The target was a DUF5678 domain-containing protein from Paenibacillaceae.

Target sequence: MSDLRWNEVQERFPNEWVVFEATKAYSKEGQRYIEEMTVIDVFEDSSKALKRYSELHQQAPHREYCFFHTSRPEVVARERYMGIRGPR

Starting nanobody sequence: QVQLQESGGGLVQAGGSLRLSCTTSGFIFGILALSWFRQAPGEEREFVGRIIVSVSYTLYADSVKGRFTISRDNAKNTFYLQMNSLKTEDTAVYYCAAFSRLTQYYYWGQGTQVTVSS

In silico complex, binder last:
């Protein structure tokens, strides 16, 4: 009931970095489409958003945490291939 | 219940200043952002500005940028809207609204009237 769609997040937090948990999402052709989310935190710069995401992911790696800038028209992420990416 | 209470509205001459307060009371868990909106008679509600609580980041509508400032009390539970260089077009009912990370919902105050005379 209280989950938001991306356009609602953009209206509430224009021009900001949003850290959120995907609560409704699906995969298609190697991409992950996020339909609904719960906002966790908001920052003006990407470094703070990344740090917050990393803390959440470390604590609960199976939960689908994400961060995007609200200037993006949609929230789509490439699906991870286990063991394929390797270290860089 | 979540309650917000605005105060500090009133009549002020153009060019003057006014400070509004928004006191949050009751059970407000996980406030992520506090926003100010305004509504003039016969017009739609308009965004004025916002503060993101965790980092004290502020954002303002272009119409008030440079004239209005949002701040908060170190003791918590009170947020301010400092309005300087007021114009007659700033006349409106001003509302504060708190966004809860927990519920993902905005909670609204009852509003306070600001009237700017020439």
């Amino acid at each position: 009931m209280s989950d938001l769609r991306w356009n609602e997040v953009q209206e509430r937090f224009p021009n900001e970095w949003v850290v959120f948990e995907a609560t409704k999402a699906y995969s298609k052709e190697g991409q992950r489409y996020i339909e609904e989310m719960t906002v966790i935190d908001v920052f003006e710069d990407s470094s703070k958003a990344l740090k917050r995401y990393s803390e959440l992911h470390q604590q609960a790696p199976h939960r689908e945490y994400c961060f995007f800038h609200t200037s993006r028209p949609e929230v789509v992420a490439r699906e991870r291939y286990m063991g394929i990416r390797g270290p860089r | 219940q979540v309650q917000l209470q605005e105060s500090g509205g009133g009549l002020v001459q153009a060019g003057g200043s006014l400070r509004l307060s928004c006191t949050t009371s009751g059970f407000i868990f996980g406030i992520l952002a506090l926003s100010w909106f305004r509504q003039a008679p016969g017009e739609e509600r308009e965004f004025v500005g916002r503060i993101i609580v965790s980092v004290s980041y502020t954002l303002y509508a272009d119409s008030v940028k440079g004239r209005f400032t949002i701040s908060r009390d170190n003791a918590k539970n009170t947020f301010y809207l400092q309005m300087n260089s007021l114009k007659t077009e700033d006349t409106a009912v001003y509302y504060c609204a708190a966004f809860s990370r927990l519920t993902q919902y905005y909670y609204w105050g009852q509003g306070t009237q600001v009237t700017v005379s020439s």

Every structure and binding change here was computed, not measured at the bench.

The first variant carried R101Y in the binder's CDR3, where arginine had only grazed target T38, V39 and I40. The mutant was predicted to bind far less avidly than the starting design, which remained the baseline. No reliable pose emerged, and such faint contacts did not explain the loss.

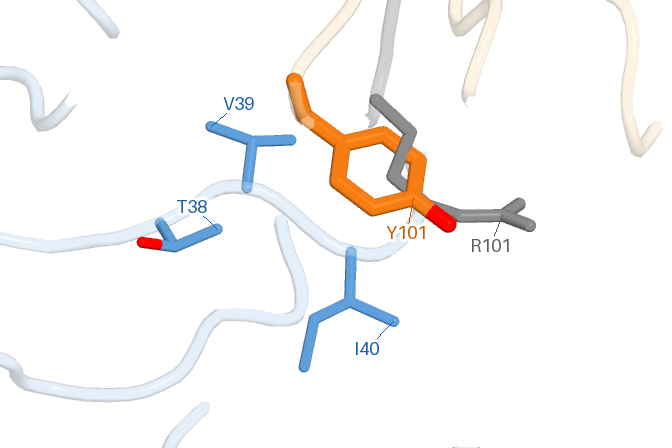
R101Y is overlaid on the earlier pose, with the old side chain gray, the new one orange, and target T38, V39 and I40 blue. Throughout, dashed lines are the polar contacts of just the one model drawn; the description keeps to bonds found in a majority of the models.

Next came S54K with Q104D. The serine had hydrogen-bonded to target D41, while the glutamine lay against target S2, L4, T38 and V39 and hydrogen-bonded to the V39 backbone. This form performed far worse than the baseline in prediction and was dropped. It could not be placed confidently, and losing either hydrogen bond might have been responsible.

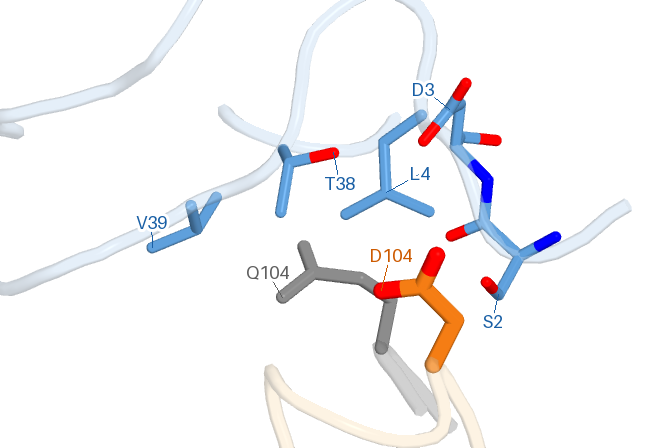
Q104D is overlaid on the earlier pose beside target S2, L4, T38 and V39.

Another variant paired Y57S in CDR2 with Y105Q in CDR3. Only the first tyrosine had steady partners, target E16 and E44. Predicted affinity increased greatly, and both mutations entered the baseline. Binder S57 made no lasting contact, Q105 brushed target M1 and R12, and binder R50 and F99 lost some contacts. Removing a bulky ring may have let the binder settle differently, though neither mutation was tested alone.

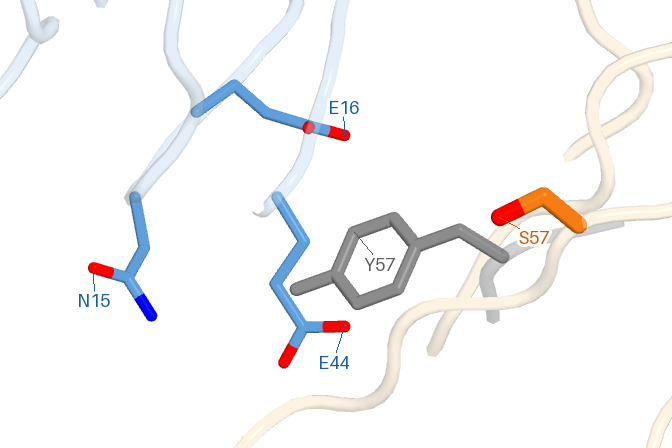
Y57S appears with target N15, E16 and E44.

R101Y was then combined with Y106N. In this baseline, the arginine formed a salt bridge with target D41 and a hydrogen bond to the I40 backbone; the tyrosine rested on target R12 and bonded to its backbone. The pair likely lost heavily on binding and was discarded. Binder N106 still met R12, but Y101 only skimmed target V39. The missing polar interactions were a plausible cause.

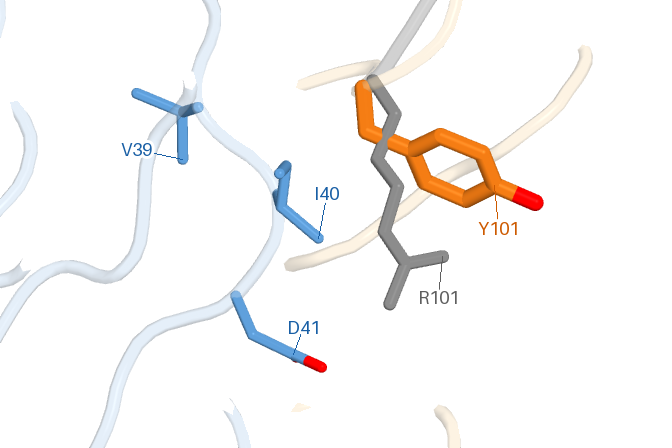
R101Y is shown beside target V39, I40 and D41.

F29S changed a CDR1 residue that had no steady contact with the target. With it, modelled binding improved, and the serine was carried forward. It made no steady contact either, so the interface offered no direct explanation.

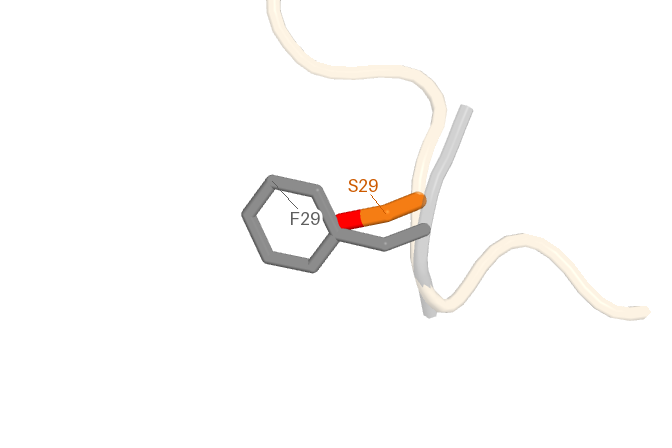
F29S is shown with no target residue near enough to draw.

R50I replaced the CDR2 arginine that formed a salt bridge with target E16. Here is what it did: it sharply lowered predicted affinity, so arginine stayed. No dependable pose was found, plausibly because a short, uncharged isoleucine could not pair with the glutamate.

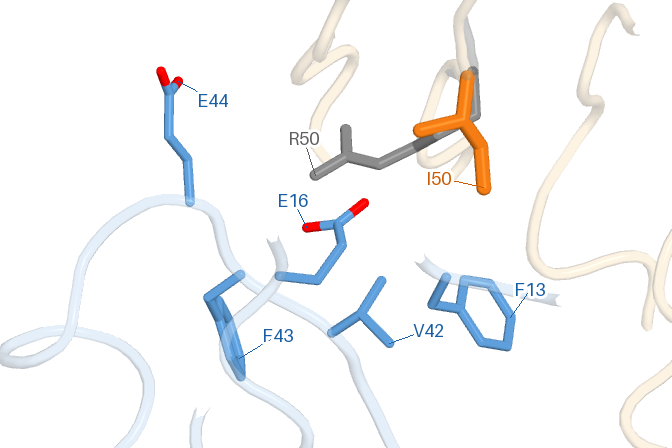
R50I is overlaid on the earlier pose near target F13, E16 and E44.

F99L altered a CDR3 residue nestled against target R12, F13 and V39. The mutant was expected to bind much less avidly than the baseline and was set aside. Its placement was uncertain. Leucine is also hydrophobic, so this patch probably needed the ring's size or flat face.

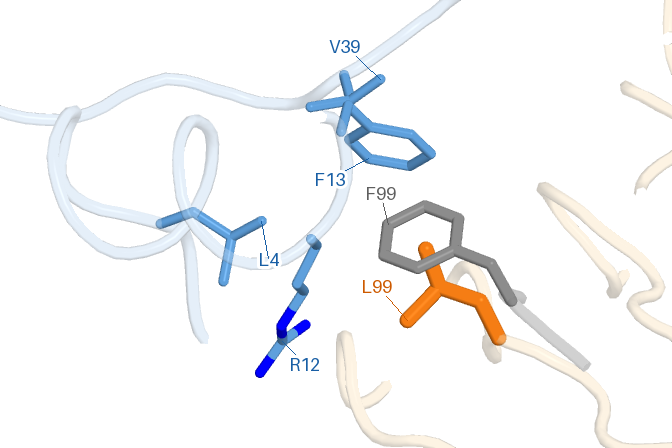
F99L appears among target L4, R12, F13 and V39.

L102T and Q105G came together in CDR3. The leucine had no steady partner, and the glutamine only brushed target S2 and R12. In prediction, this form performed far worse than the baseline, which stood. Binder T102 grazed target M1, G105 grazed target R12, and binder I52 gained contact with target V42. Those contacts explained little, although glycine might have loosened the loop.

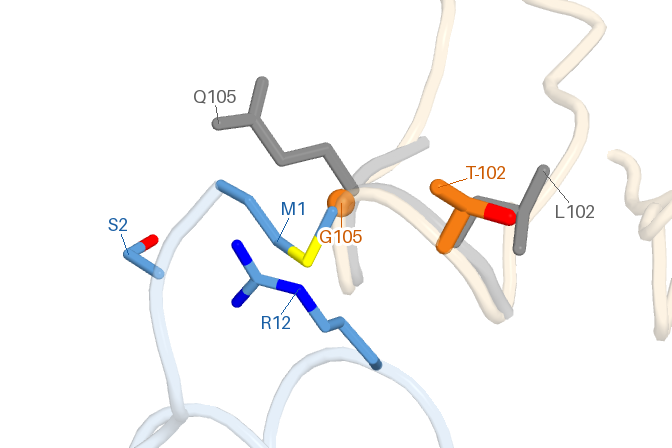
L102T and Q105G are shown with target M1, S2 and R12.

The next variant joined V55D, at a CDR2 position without steady contact, to Y106L, where tyrosine lay on target R12 and hydrogen-bonded to its backbone. Computed affinity increased, and both mutations joined the baseline. Binder D55 had no steady partner, and L106 kept the packing without the hydrogen bond. Binder F99 regained target L4, while binder L32 lost target F13. The hydrogen bond thus seemed dispensable, but the gain could not be assigned to either mutation.

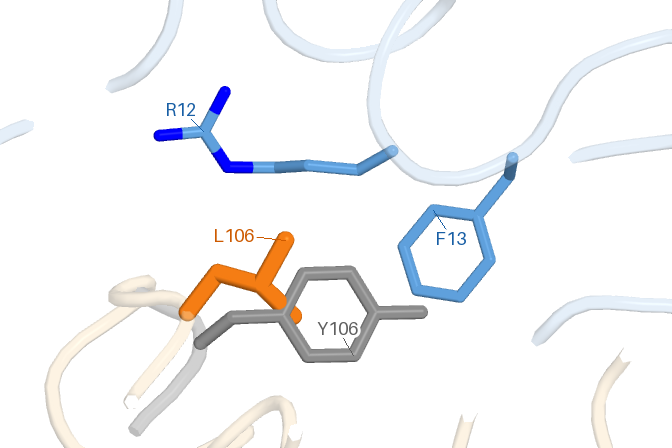
Y106L is shown beside target R12 and F13.

L32I and L59V changed two binder leucines, the first resting on target D41 and the second on target E16 and E44. Against the baseline, the pair likely lost on binding by a wide margin and was not kept. Binder I32 still met D41, whereas V59 scarcely reached E16. Shortening residue 59 may have cost useful packing despite new contacts elsewhere, though branching near the backbone at 32 could also have hurt.

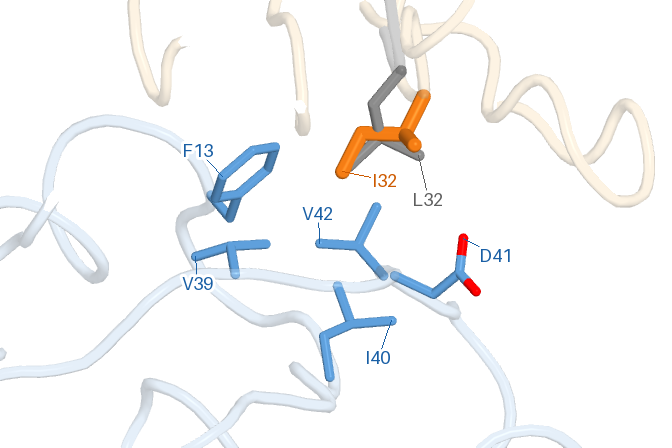
L32I appears with target F13 and V39 through V42.

L32W was tried with R50H, replacing the leucine against target D41 and the arginine paired with target E16. Predicted binding weakened greatly, leaving the baseline unchanged. The binder adopted a different pose, with its W32 on the target's Y53 and its H50 lacking a steady partner. Added bulk, the lost salt bridge, or both may have displaced it.

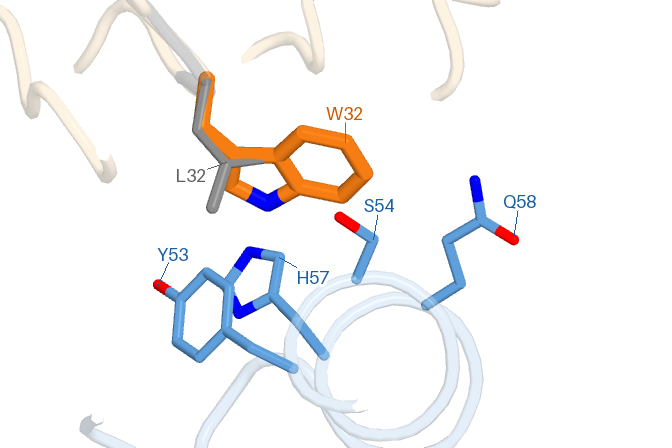
L32W is shown near target Y53, S54, H57 and Q58, with the old binder overlaid on the new pose.

L102I swapped a binder leucine that only grazed target M1. It left computed affinity about the same and was not adopted. Isoleucine made no steady contact, suggesting that this light touch mattered little.

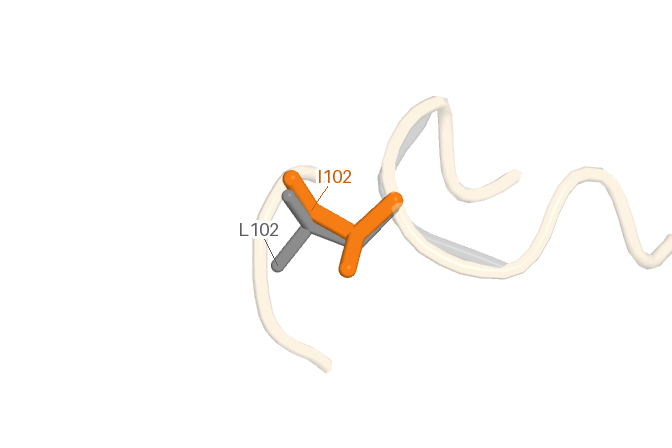
L102I is shown without any target residue in drawing range.

R101Y was next paired with T103L. The arginine lay against target I40, bonded to its backbone and formed the salt bridge with D41; the threonine skimmed target M1 and S2. The mutant was predicted to bind far less avidly than the baseline and was dropped. Binder L103 skimmed the same residues, while Y101 hardly reached target V39 and I40. Every variant containing R101Y had fared poorly, pointing to a need for arginine's charge and reach.

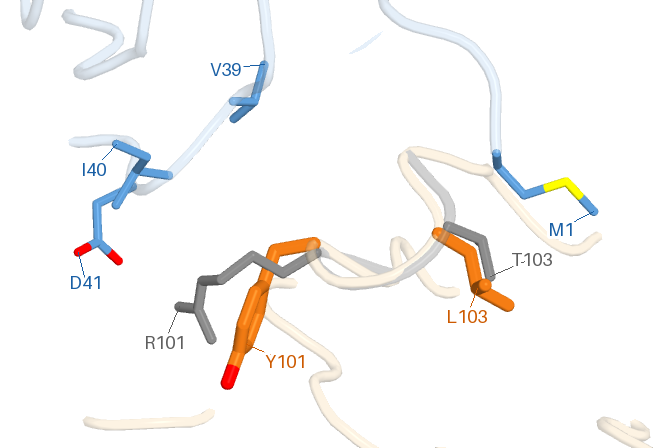
R101Y and T103L appear with target M1, V39, I40 and D41.

L32Y alone replaced the CDR1 leucine resting on target D41. This form performed on a par with the baseline in prediction, so leucine stayed. Tyrosine contacted target D41 and V42, hydrogen-bonding to the former and to the latter's backbone, and binder A33 settled against target F13. The cost of stripping water from polar groups may have offset the new bonds.

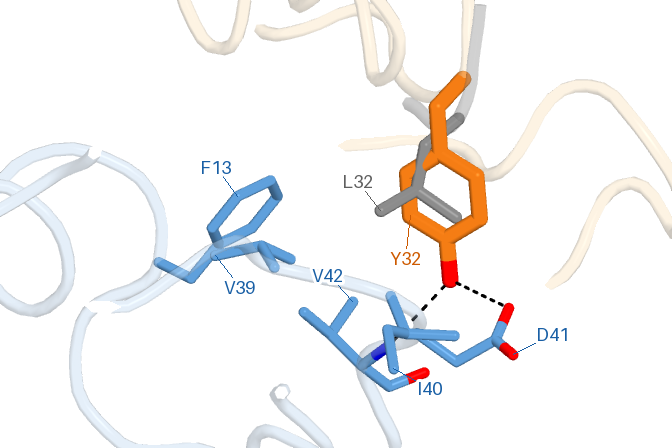
L32Y is shown alongside target F13, D41 and V42.

A33F came with Q104W. The alanine had brushed target F13, while the glutamine fitted against target L4, T38 and V39 and bonded to the V39 backbone. Expected affinity decreased steeply, and the baseline stood. No trustworthy pose emerged. Either large ring might have crowded the interface, or the glutamine's hydrogen bond might have been missed.

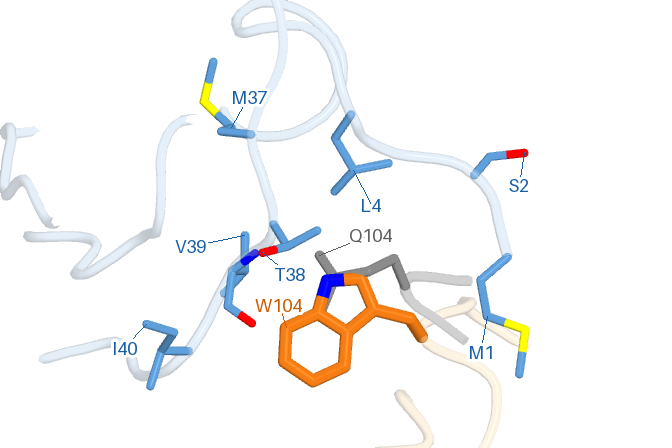
Q104W is overlaid on the earlier pose near target L4, T38 and V39.

L32V and L102G shrank two binder leucines, one lying on target D41 and the other just reaching target M1. The pair likely lost badly to the baseline on binding and was rejected. Binder V32 now met target F13, V39 and V42, while G102 had no steady partner. Binder I52 and S54 gained contacts, but binder F47 lost target P14, and L59 lost target E16 and E44. That trade may have been unfavorable, and either mutation could have driven it.

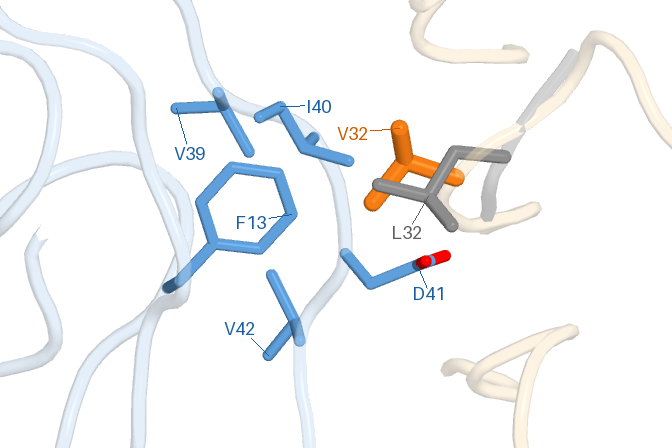
L32V appears beside target F13, V39, D41 and V42.

The best design overall carried F29S, V55D, Y57S, Y105Q and Y106L. It was predicted to bind far better than the start, with a confidently modelled interface.

Final sequence: QVQLQESGGGLVQAGGSLRLSCTTSGFISGILALSWFRQAPGEEREFVGRIIVSDSSTLYADSVKGRFTISRDNAKNTFYLQMNSLKTEDTAVYYCAAFSRLTQQLYWGQGTQVTVSS

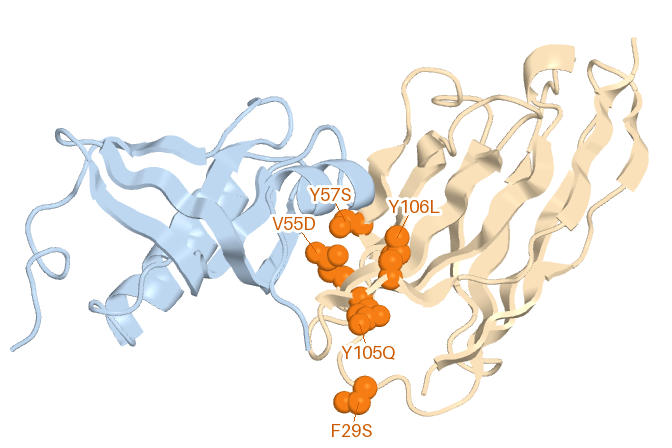
The whole final complex shows the target in pale blue, the binder in pale orange, and side chains changed from the start as orange spheres.

The predictions favored a binder with two arginines facing acidic target residues: R50 at E16, and R101 at D41 and the neighboring I40 backbone. They also favored an aromatic F99 against target L4, R12, F13 and V39. Paired mutations suggested, less directly, keeping binder Q104 for its bond to the target's V39 backbone and binder L59 for its reach to target E16 and E44. Binder F47 on target P14 and L106 on target R12 added packing, while position 32 accepted leucine or tyrosine against target D41.

Away from the main contacts, the predictions favored serine at binder position 29, along with S57 and Q105 as one pair and D55 accompanying L106. They argued against replacing either arginine or shrinking F99 and, more tentatively, against large rings at 33 and 104 or glycine at 102 and 105. Extra contacts alone did not ensure better predicted binding.